A glutamine on a helix of bacterial phosphoribosyl-AMP cyclohydrolase sits at the center of this site, where both chains of an antibody Fv close around it. Every structure here is modelled, and every effect on binding comes from a calculation on the interface rather than from an experiment.

Target: MDFSLLKFSQDGLIPCIVQDADSGEVLMMAWMNADTLARTLQCGETVFWSRSRQEVWHKGATSGNTQKLVELRYDCDGDTLLARVRPAGPACHTGARSCFFRAFDAPTGS

Starting Fv: VH: QVQLQQWGAGLLKPSETLSLTCAVYGGSFSIYIESWIRQPPGKGLEWIGEIVDGRTITYNPSLKSRVTMSVDTSKNQFSLKVSSVTAADTAVYFCARIYILGKARAVWGKGTTVTVSS VL: QSVLTQPPSASGTPGQRVSISCSGSSSNIRGSNVWWYQQLPGTAPKLLIFRDDDRPSGVPDRFSGSKSGTSASLAISGLRSEDEADYYCAAWEIDTWSRVFGTGTKVTVL

In silico complex, binder last:
């Protein structure tokens, strides 16, 4: 496999879904470009491109909430990545394990 | 089964350019990193640089001004050049290919002894 | 400045457990994945551990890796004469965007 199978956007970006490799929980989504994807593979932890800050974003570099890359998949069209990780801590800046903790139809109690 | 074969001139004079080539036989679908590593006599390992999936090249900052790496994908080869060599560049030079996803695998060349005369 | 420090030597008798430390910093060992290499005399290094604690196919389970904070460790249980070699840790240094090796440990089997 090589990066030629991937379809980056006009801005050179590709979305990356982050999934807990053990539980299967979807933890977050963020963007990569070709450089941050290479950095992810080199350091073994997710490195994103921050669109708002226009800079490299190594997830958890200061907080310690890193995401160790176990497996990398791409979708059938090659325009989305799935990074399967072992998280060292919460994916969400709020402290939640997953950034997807809110729902439009909130689940009832147990 | 993946195998690496490396070659290049092993005896140089100061100020010459070191040039090494590594050919890869076999392969897989997995993403890989290709690296050059050197080891001076009786010393530890020093990373020179690496190429991610034939595309992104990263160099050791202390060597970056003198080092060029390249890929020839049609021949399945990657190469190292070190300009302006000195006796400090005397080492065994290894090429390696590392498959980093899933169950990682590493395949190393046998090494090329490079001696820079004093 | 980016140096991963290992003890220069370690020894044991056959059947014993030997541990090798690898000391670094938040910008390398904590901020990336730790790799371990075995180098038998006169040969190229061989990958022993990747992603802190995973083993490649063909590496016996008596080799194990661990990481805590800015320090990593390789353990060899059931020491055998063929384990006499040099051992190197490696990590990614985010401050210089480069790969760094440890200083190396010579393991002697007595």
């Amino acid at each position: 496999m090589d990066f030629s199978l991937l379809k980056f956007s006009q801005d050179g970006l590709i979305p990356c879904i982050v999934q807990d490799a053990d539980s299967g929980e979807v933890l977050m989504m963020a963007w990569m470009n070709a450089d941050t994807l290479a950095r992810t593979l080199q350091c073994g932890e997710t490195v994103f491109w921050s669109r708002s800050r226009q800079e490299v974003w190594h997830k958890g570099a200061t907080s310690g909430n890193t995401q160790k890359l176990v497996e990398l998949r791409y979708d059938c069209d090659g325009d989305t990545l799935l990074a399967r990780v072992r998280p060292a801590g919460p994916a969400c800046h709020t402290g939640a394990r997953s950034c997807f903790f809110r729902a439009f139809d909130a689940p009832t109690g147990s | 089964q993946v195998q690496l074969q490396q070659w290049g001139a092993g005896l140089l004079k100061p100020s010459e350019t070191l040039s090494l080539t590594c050919a890869v036989y076999g392969g897989s679908f997995s993403i890989y990193i290709e690296s050059w590593i050197r080891q001076p006599p009786g010393k530890g390992l020093e990373w020179i640089g690496e190429i991610v999936d034939g595309r992104t090249i990263t160099y050791n900052p202390s060597l970056k001004s003198r080092v060029t790496m390249s890929v020839d994908t049609s021949k399945n080869q990657f190469s190292l050049k070190v300009s302006s060599v000195t006796a400090a560049d005397t080492a065994v030079y290894f090429c390696a290919r590392i498959y980093i996803l899933g169950k990682a695998r590493a395949v190393w060349g046998k090494g090329t002894t490079v001696t820079v005369s004093s | 400045q980016s140096v991963l420090t290992q003890p220069p030597s370690a020894s044991g008798t056959p059947g014993q457990r030997v541990s090798i430390s690898c000391s670094g910093s938040s910008s390398n060992i904590r901020g990336s994945n730790v790799w371990w290499y075995q180098q038998l005399p006169g040969t190229a290094p061989k990958l022993l551990i990747f992603r802190d604690d995973d083993r490649p196919s063909g590496v016996p389970d008596r080799f194990s890796g661990s990481k805590s904070g800015t320090s990593a460790s390789l353990a060899i249980s059931g020491l055998r004469s063929e384990d006499e070699a040099d051992y190197y840790c490696a990590a990614w240094e985010i401050d210089t965007w480069s790969r760094v090796f440890g200083t190396g440990t010579k393991v002697t089997v007595l």

Numbering runs sequentially along each chain. Antibody residues are marked heavy-chain or light-chain, and unmarked residues belong to the target. The glutamine, Q42, hydrogen-bonds with heavy-chain E50 and T58 and lies against light-chain W92.

## Candidate 1

Heavy-chain S30A/L101Y comes with light-chain N33L/D53K. In the parent, the serine grazes M1, the CDR-H3 leucine rests on L69 and L72, the asparagine bonds to the backbone of C43 and G44, and the aspartate skims K68 and R86.

The set is predicted to be severely damaging. No reliable pose emerges, so the cause cannot be traced.

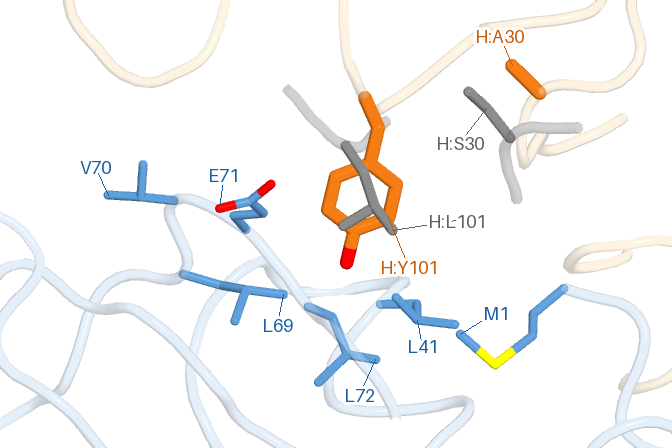
Heavy-chain S30A/L101Y near M1, L69 and L72, with old side chains gray, new ones orange and target residues blue. The close-ups each come from a single predicted structure, whose polar contacts are dashed; the discussion ignores those that don't recur across predictions.

## Candidate 2

Heavy-chain I31L/L101R changes the CDR-H1 isoleucine lying on M1 and L41, and the leucine on L69 and L72.

This is computed to be strongly unfavorable, and the pose is uncertain. A charge on that hydrophobic patch is a plausible cause.

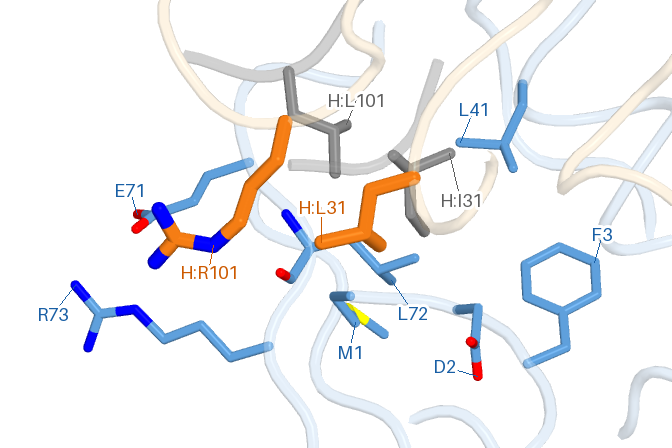
Heavy-chain I31L/L101R laid onto the parent's pose, near M1, L41 and L72.

## Candidate 3

Heavy-chain F29G/T58S alters residues that hydrogen-bond to the M1 backbone and to Q42. Light-chain D54Y/W97E replaces the salt-bridge partner of R86 and a tryptophan lying against R39.

The combination is computed to be unfavorable. Serine keeps the Q42 bond and glutamate pairs with R39, but the links to M1 and R86 disappear, which probably outweighs that gain.

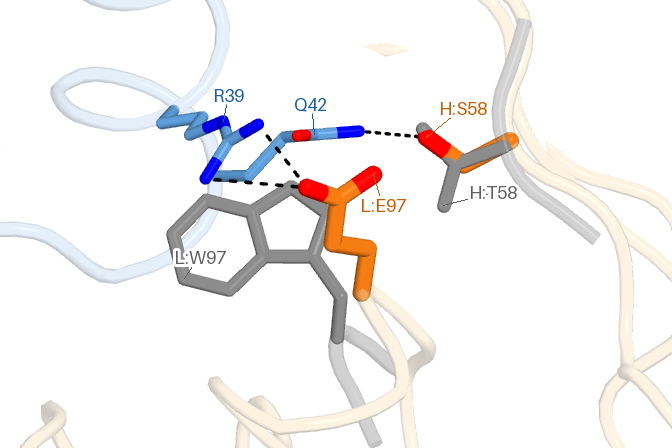
Light-chain W97E and heavy-chain T58S with R39 and Q42.

## Candidate 4

Heavy-chain I31F/D53S/T58H/L101V spans all three loops. The old residues cover M1 and L41, bond to the F3 backbone, bond to Q42, and cover L69 and L72, respectively.

The result is predicted to be highly damaging, with no dependable pose. Disturbing Q42 and the hydrophobic contacts together may be too much.

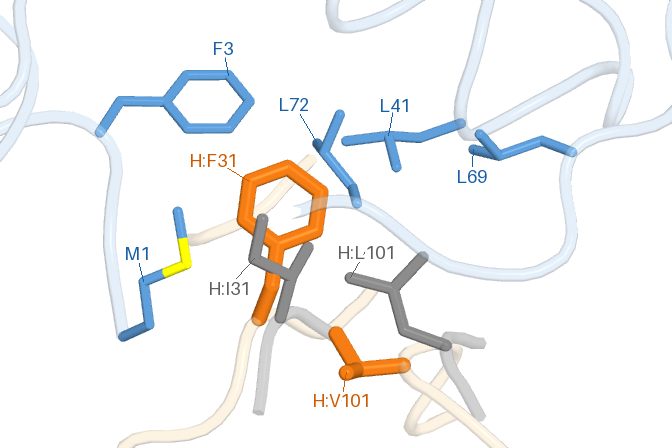
Heavy-chain I31F/L101V superposed on the parent's pose, with M1, L41, L69 and L72.

## Candidate 5

Heavy-chain G54P replaces a CDR-H2 glycine that has no stable contact with the target.

The substitution is predicted to be advantageous and is carried forward. Proline only brushes M1, but heavy-chain I31 now reaches L72 and heavy-chain D53 settles against F3. Heavy-chain F29 loses its M1 bond, and heavy-chain R55 loosens from F3 and S4. Since proline restricts the backbone, the benefit likely comes from loop shape.

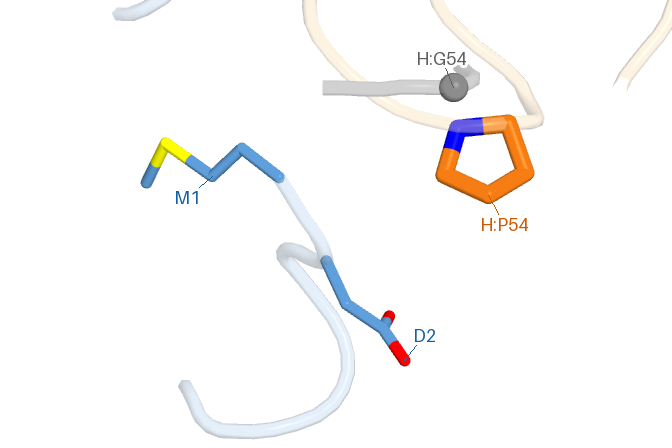
Heavy-chain G54P beside M1 and D2.

## Candidate 6

Light-chain G31S/D54E changes a CDR-L1 glycine grazing E45 and H58, and a CDR-L2 aspartate that no longer holds R86 steadily in this parent.

The pair is computed to be favorable and joins the parent. Glutamate forms a salt bridge with R86, serine makes only glancing contacts, and light-chain I94 eases off H58. The longer reach of glutamate is the likelier explanation, though neither change is isolated.

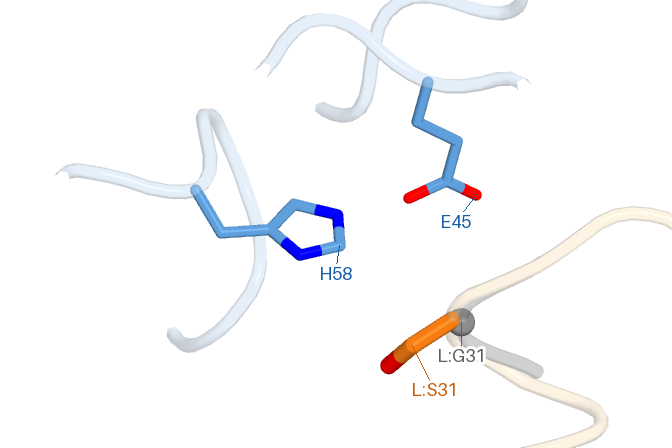
Light-chain G31S with E45 and H58.

## Candidate 7

Heavy-chain I31D/P54K accompanies light-chain R30Y/S31T. The isoleucine nestles among M1, L41 and L72, while the others lightly touch M1 or the area around E45.

These changes are computed to be very unfavorable, and the Fv cannot be placed with confidence. A carboxylate among hydrophobic side chains is the main suspect.

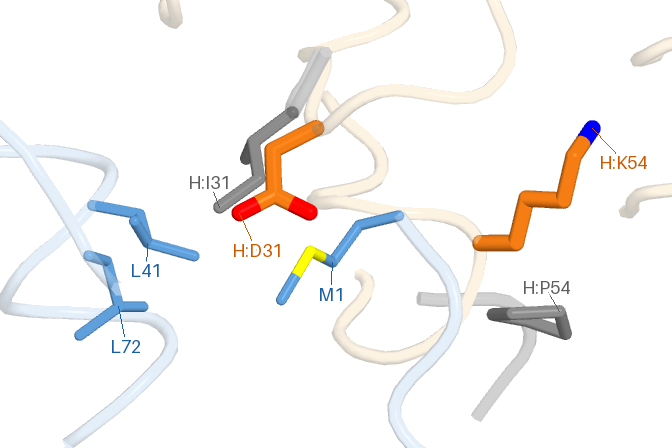
Heavy-chain I31D/P54K laid onto the parent's pose, with M1, L41 and L72.

## Candidate 8

Light-chain S32Y enlarges a CDR-L1 serine that sits against C43.

On its own, it is predicted to be damaging. Tyrosine adds contacts with E45 and H58, yet light-chain N33 loses its backbone bond to C43 and light-chain D52 its salt bridge to K68. The ring seems to displace polar interactions worth more than the added packing.

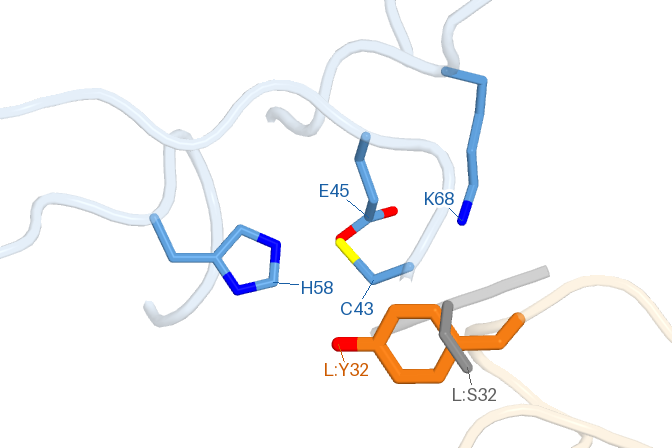
Light-chain S32Y among C43, E45, H58 and K68.

## Candidate 9

Heavy-chain T58I removes a hydroxyl from a hydrogen-bond partner of Q42, and light-chain D52N neutralizes the partner of K68.

Together they are predicted to be severely damaging. Without a trustworthy pose, the loss of either polar interaction, or both, could be responsible.

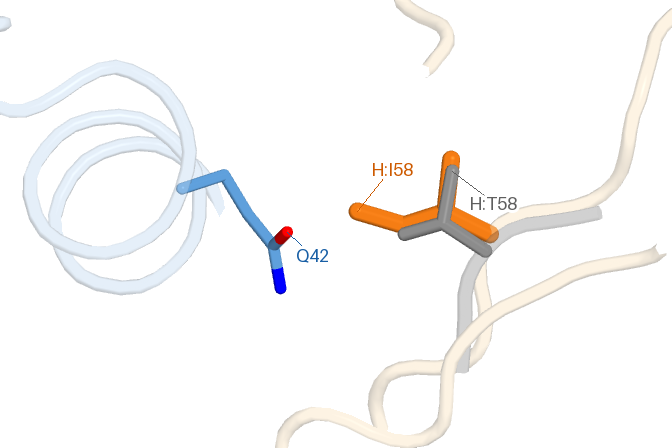
Heavy-chain T58I beside Q42.

## Candidate 10

Light-chain S32T/R51L alters the serine on C43 and a CDR-L2 arginine close to the like-charged R86.

The pair is computed to be unfavorable. Threonine only skims C43 and E45, leucine grazes R86, and the backbone bond from light-chain N33 to C43 is again lost. Any relief of repulsion apparently fails to compensate.

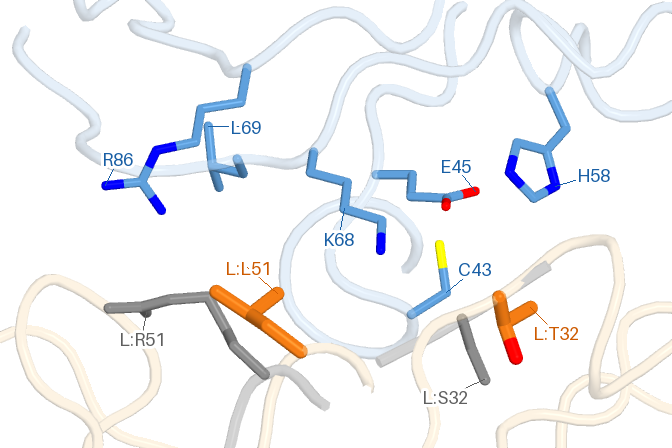
Light-chain S32T/R51L with C43, E45, K68 and R86.

## Candidate 11

Heavy-chain T58K replaces a Q42 partner. Light-chain S32N/R51N/W92S changes the serine on C43, the arginine near R86 and the CDR-L3 tryptophan covering Q42 and C43.

This candidate is computed to be strongly unfavorable and has no convincing pose. It plausibly dismantles the enclosure of Q42 from both sides.

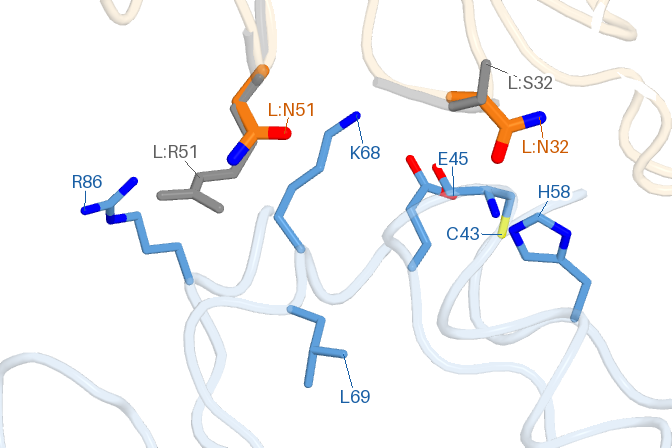
Light-chain S32N/R51N superposed on the parent's pose, near C43, K68 and R86.

## Candidate 12

Heavy-chain T56A/I100V trims residues resting on A38 and L41, while light-chain S32A/R51L changes those beside C43 and R86.

The set is predicted to be damaging. Contacts with L41 and C43 survive, but the one with A38 weakens, and heavy-chain G102 loses its backbone bond to V70. A looser fit of the heavy chain may be the cost.

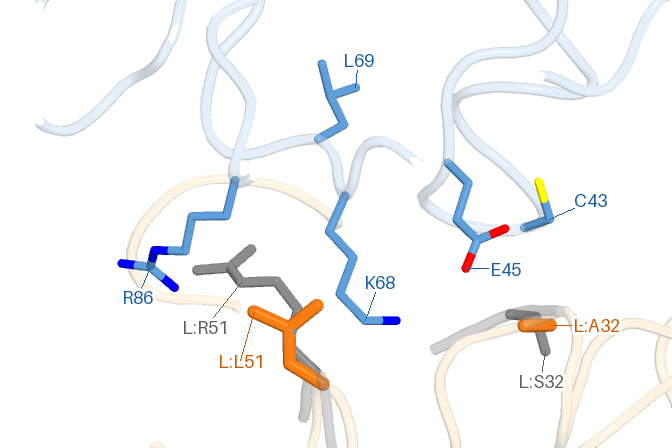
Light-chain S32A/R51L with C43, L69 and R86.

## Candidate 13

Heavy-chain T56I changes the CDR-H2 threonine on A38, and light-chain N33T the asparagine whose backbone bonds to C43.

The pair is predicted to be advantageous, and both are kept. Isoleucine spreads across F3, A34 and A38, while threonine retains the C43 bond and lies against G44 and K68. Heavy-chain Y32 also gains a backbone bond to M1. Fuller packing probably helps, though the credit cannot be divided.

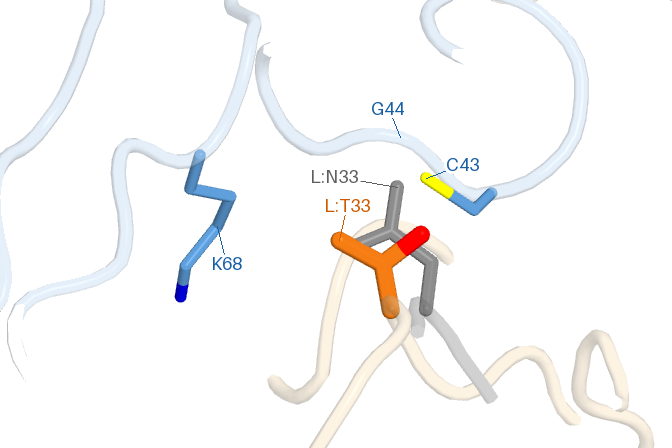
Light-chain N33T with C43, G44 and K68.

## Candidate 14

Heavy-chain I31F/E50H replaces the isoleucine among M1, L41 and L72 and the glutamate bonded to Q42.

The change is computed to be unfavorable. Phenylalanine keeps M1 and L41 but misses L72, and histidine hardly meets Q42. Two backbone bonds to M1 also go, suggesting a poorer fit in both places.

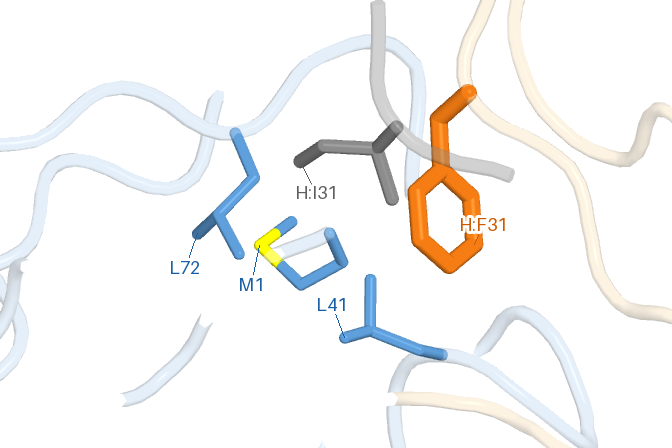
Heavy-chain I31F with M1, L41 and L72.

## Candidate 15

Heavy-chain R55S comes with light-chain E93D/I94V/W97D in CDR-L3. The arginine grazes F3 and S4, the glutamate has no lasting contact, the isoleucine brushes H58, and the tryptophan lies on D35 and R39.

This set is computed to be favorable and becomes the parent. Light-chain D97 forms a salt bridge with R39, while the other new residues touch little or nothing. The charge pair is the likely contributor, although it is not tested alone.

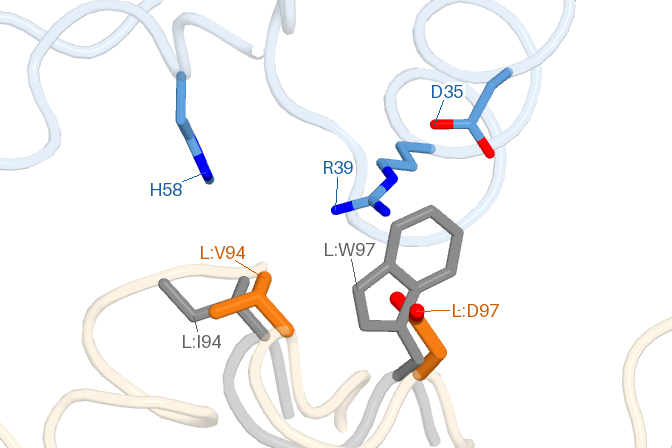
Light-chain I94V/W97D with D35, R39 and H58.

## Candidate 16

Heavy-chain L101Y replaces a leucine now lying along L69 through L72. Light-chain S31H/T33L/E54D changes the serine near E45, the threonine on G44 and K68, and the partner of R86.

The outcome is predicted to be highly damaging. Tyrosine keeps V70 and E71 but loses L69 and L72, and light-chain R51 loses its bond to the L69 backbone. The substituted light-chain positions keep their main contacts, and histidine adds a bond to A61, so suspicion falls on the tyrosine.

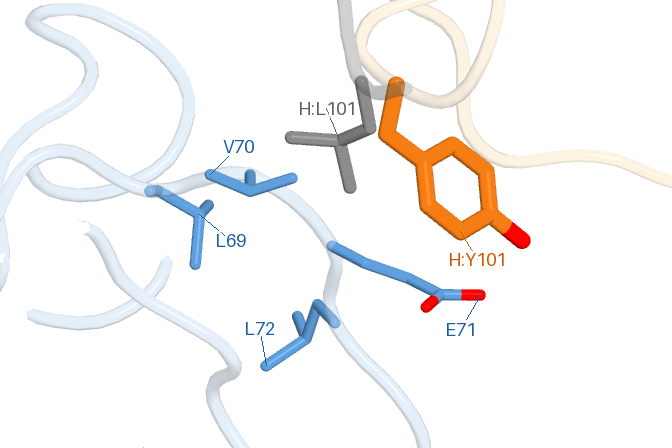
Heavy-chain L101Y along L69, V70, E71 and L72.

## Candidate 17

Heavy-chain I33E/G102E alters an isoleucine against Q42 and the glycine bonded to the V70 backbone. Light-chain S32Y/R99G changes the serine on C43 and an arginine bonded to the Q42 backbone.

The combination is computed to be very unfavorable, leaving no reliable pose. The tyrosine is already costly alone, and disruption around Q42 and V70 may compound it.

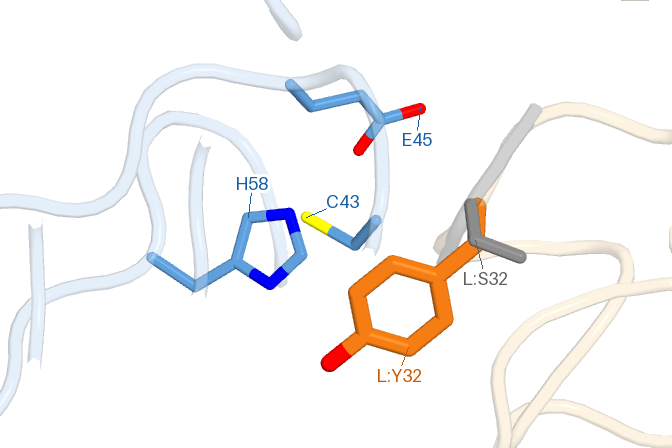
Light-chain S32Y laid onto the parent's pose, with C43, E45 and H58.

## Candidate 18

Heavy-chain D53S/I100P changes an aspartate bonded to F3 near the like-charged D2, and an isoleucine on L41. Light-chain R30G/D97E changes the partners of the A61 backbone and R39.

The set is predicted to be tolerated, with essentially no change, and the parent stays. Serine still touches F3 and glutamate pairs with R39, but proline and glycine make no stable contact. Heavy-chain I33 and L101 take up L41, which, with less repulsion from D2, may offset the losses.

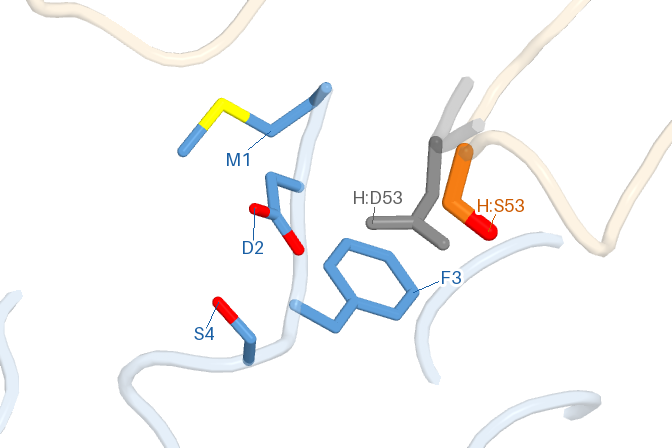
Heavy-chain D53S beside M1, D2, F3 and S4.

## What the predictions favor

The best design is candidate 15, predicted to bind far better than the start. It carries heavy-chain G54P/R55S/T56I and light-chain G31S/N33T/D54E/E93D/I94V/W97D.

Final Fv: VH: QVQLQQWGAGLLKPSETLSLTCAVYGGSFSIYIESWIRQPPGKGLEWIGEIVDPSIITYNPSLKSRVTMSVDTSKNQFSLKVSSVTAADTAVYFCARIYILGKARAVWGKGTTVTVSS VL: QSVLTQPPSASGTPGQRVSISCSGSSSNIRSSTVWWYQQLPGTAPKLLIFRDDERPSGVPDRFSGSKSGTSASLAISGLRSEDEADYYCAAWDVDTDSRVFGTGTKVTVL

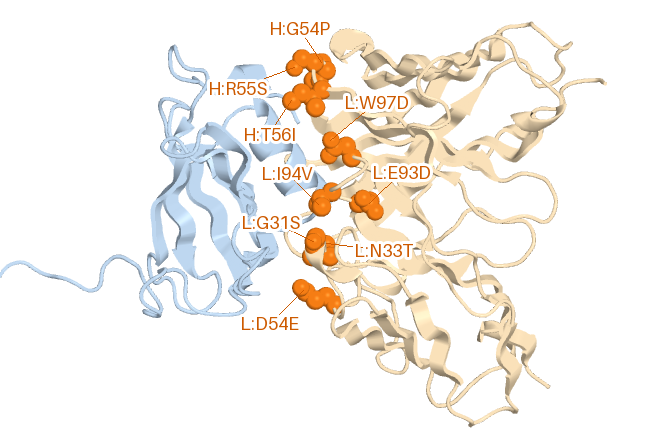
The final complex, with the target pale blue, the Fv pale orange and side chains that differ from the start as orange spheres.

The predictions favor keeping Q42 enclosed, with hydrogen bonds from heavy-chain E50 and T58 and light-chain R99, and packing from heavy-chain I33 and light-chain W92. The neighboring hydrophobic surface suits aliphatic side chains: heavy-chain I31 on M1, L41 and L72, heavy-chain I56 on F3, A34 and A38, and heavy-chain L101 along L69 through L72. Proline is favored over glycine at heavy-chain 54.

The target's basic residues suit acidic partners, with light-chain D52 facing K68, light-chain E54 facing R86 and light-chain D97 facing R39. The favored designs also preserve the backbone bonds to C43 and V70.

The predictions argue against bulk at light-chain 32, charged or aromatic residues at heavy-chain 31 and 101, and loss of the hydroxyl at heavy-chain 58. Only the proline at heavy-chain 54 and the tyrosine at light-chain 32 are tested singly, so the other preferences are inferred from combined substitutions and modelled contacts.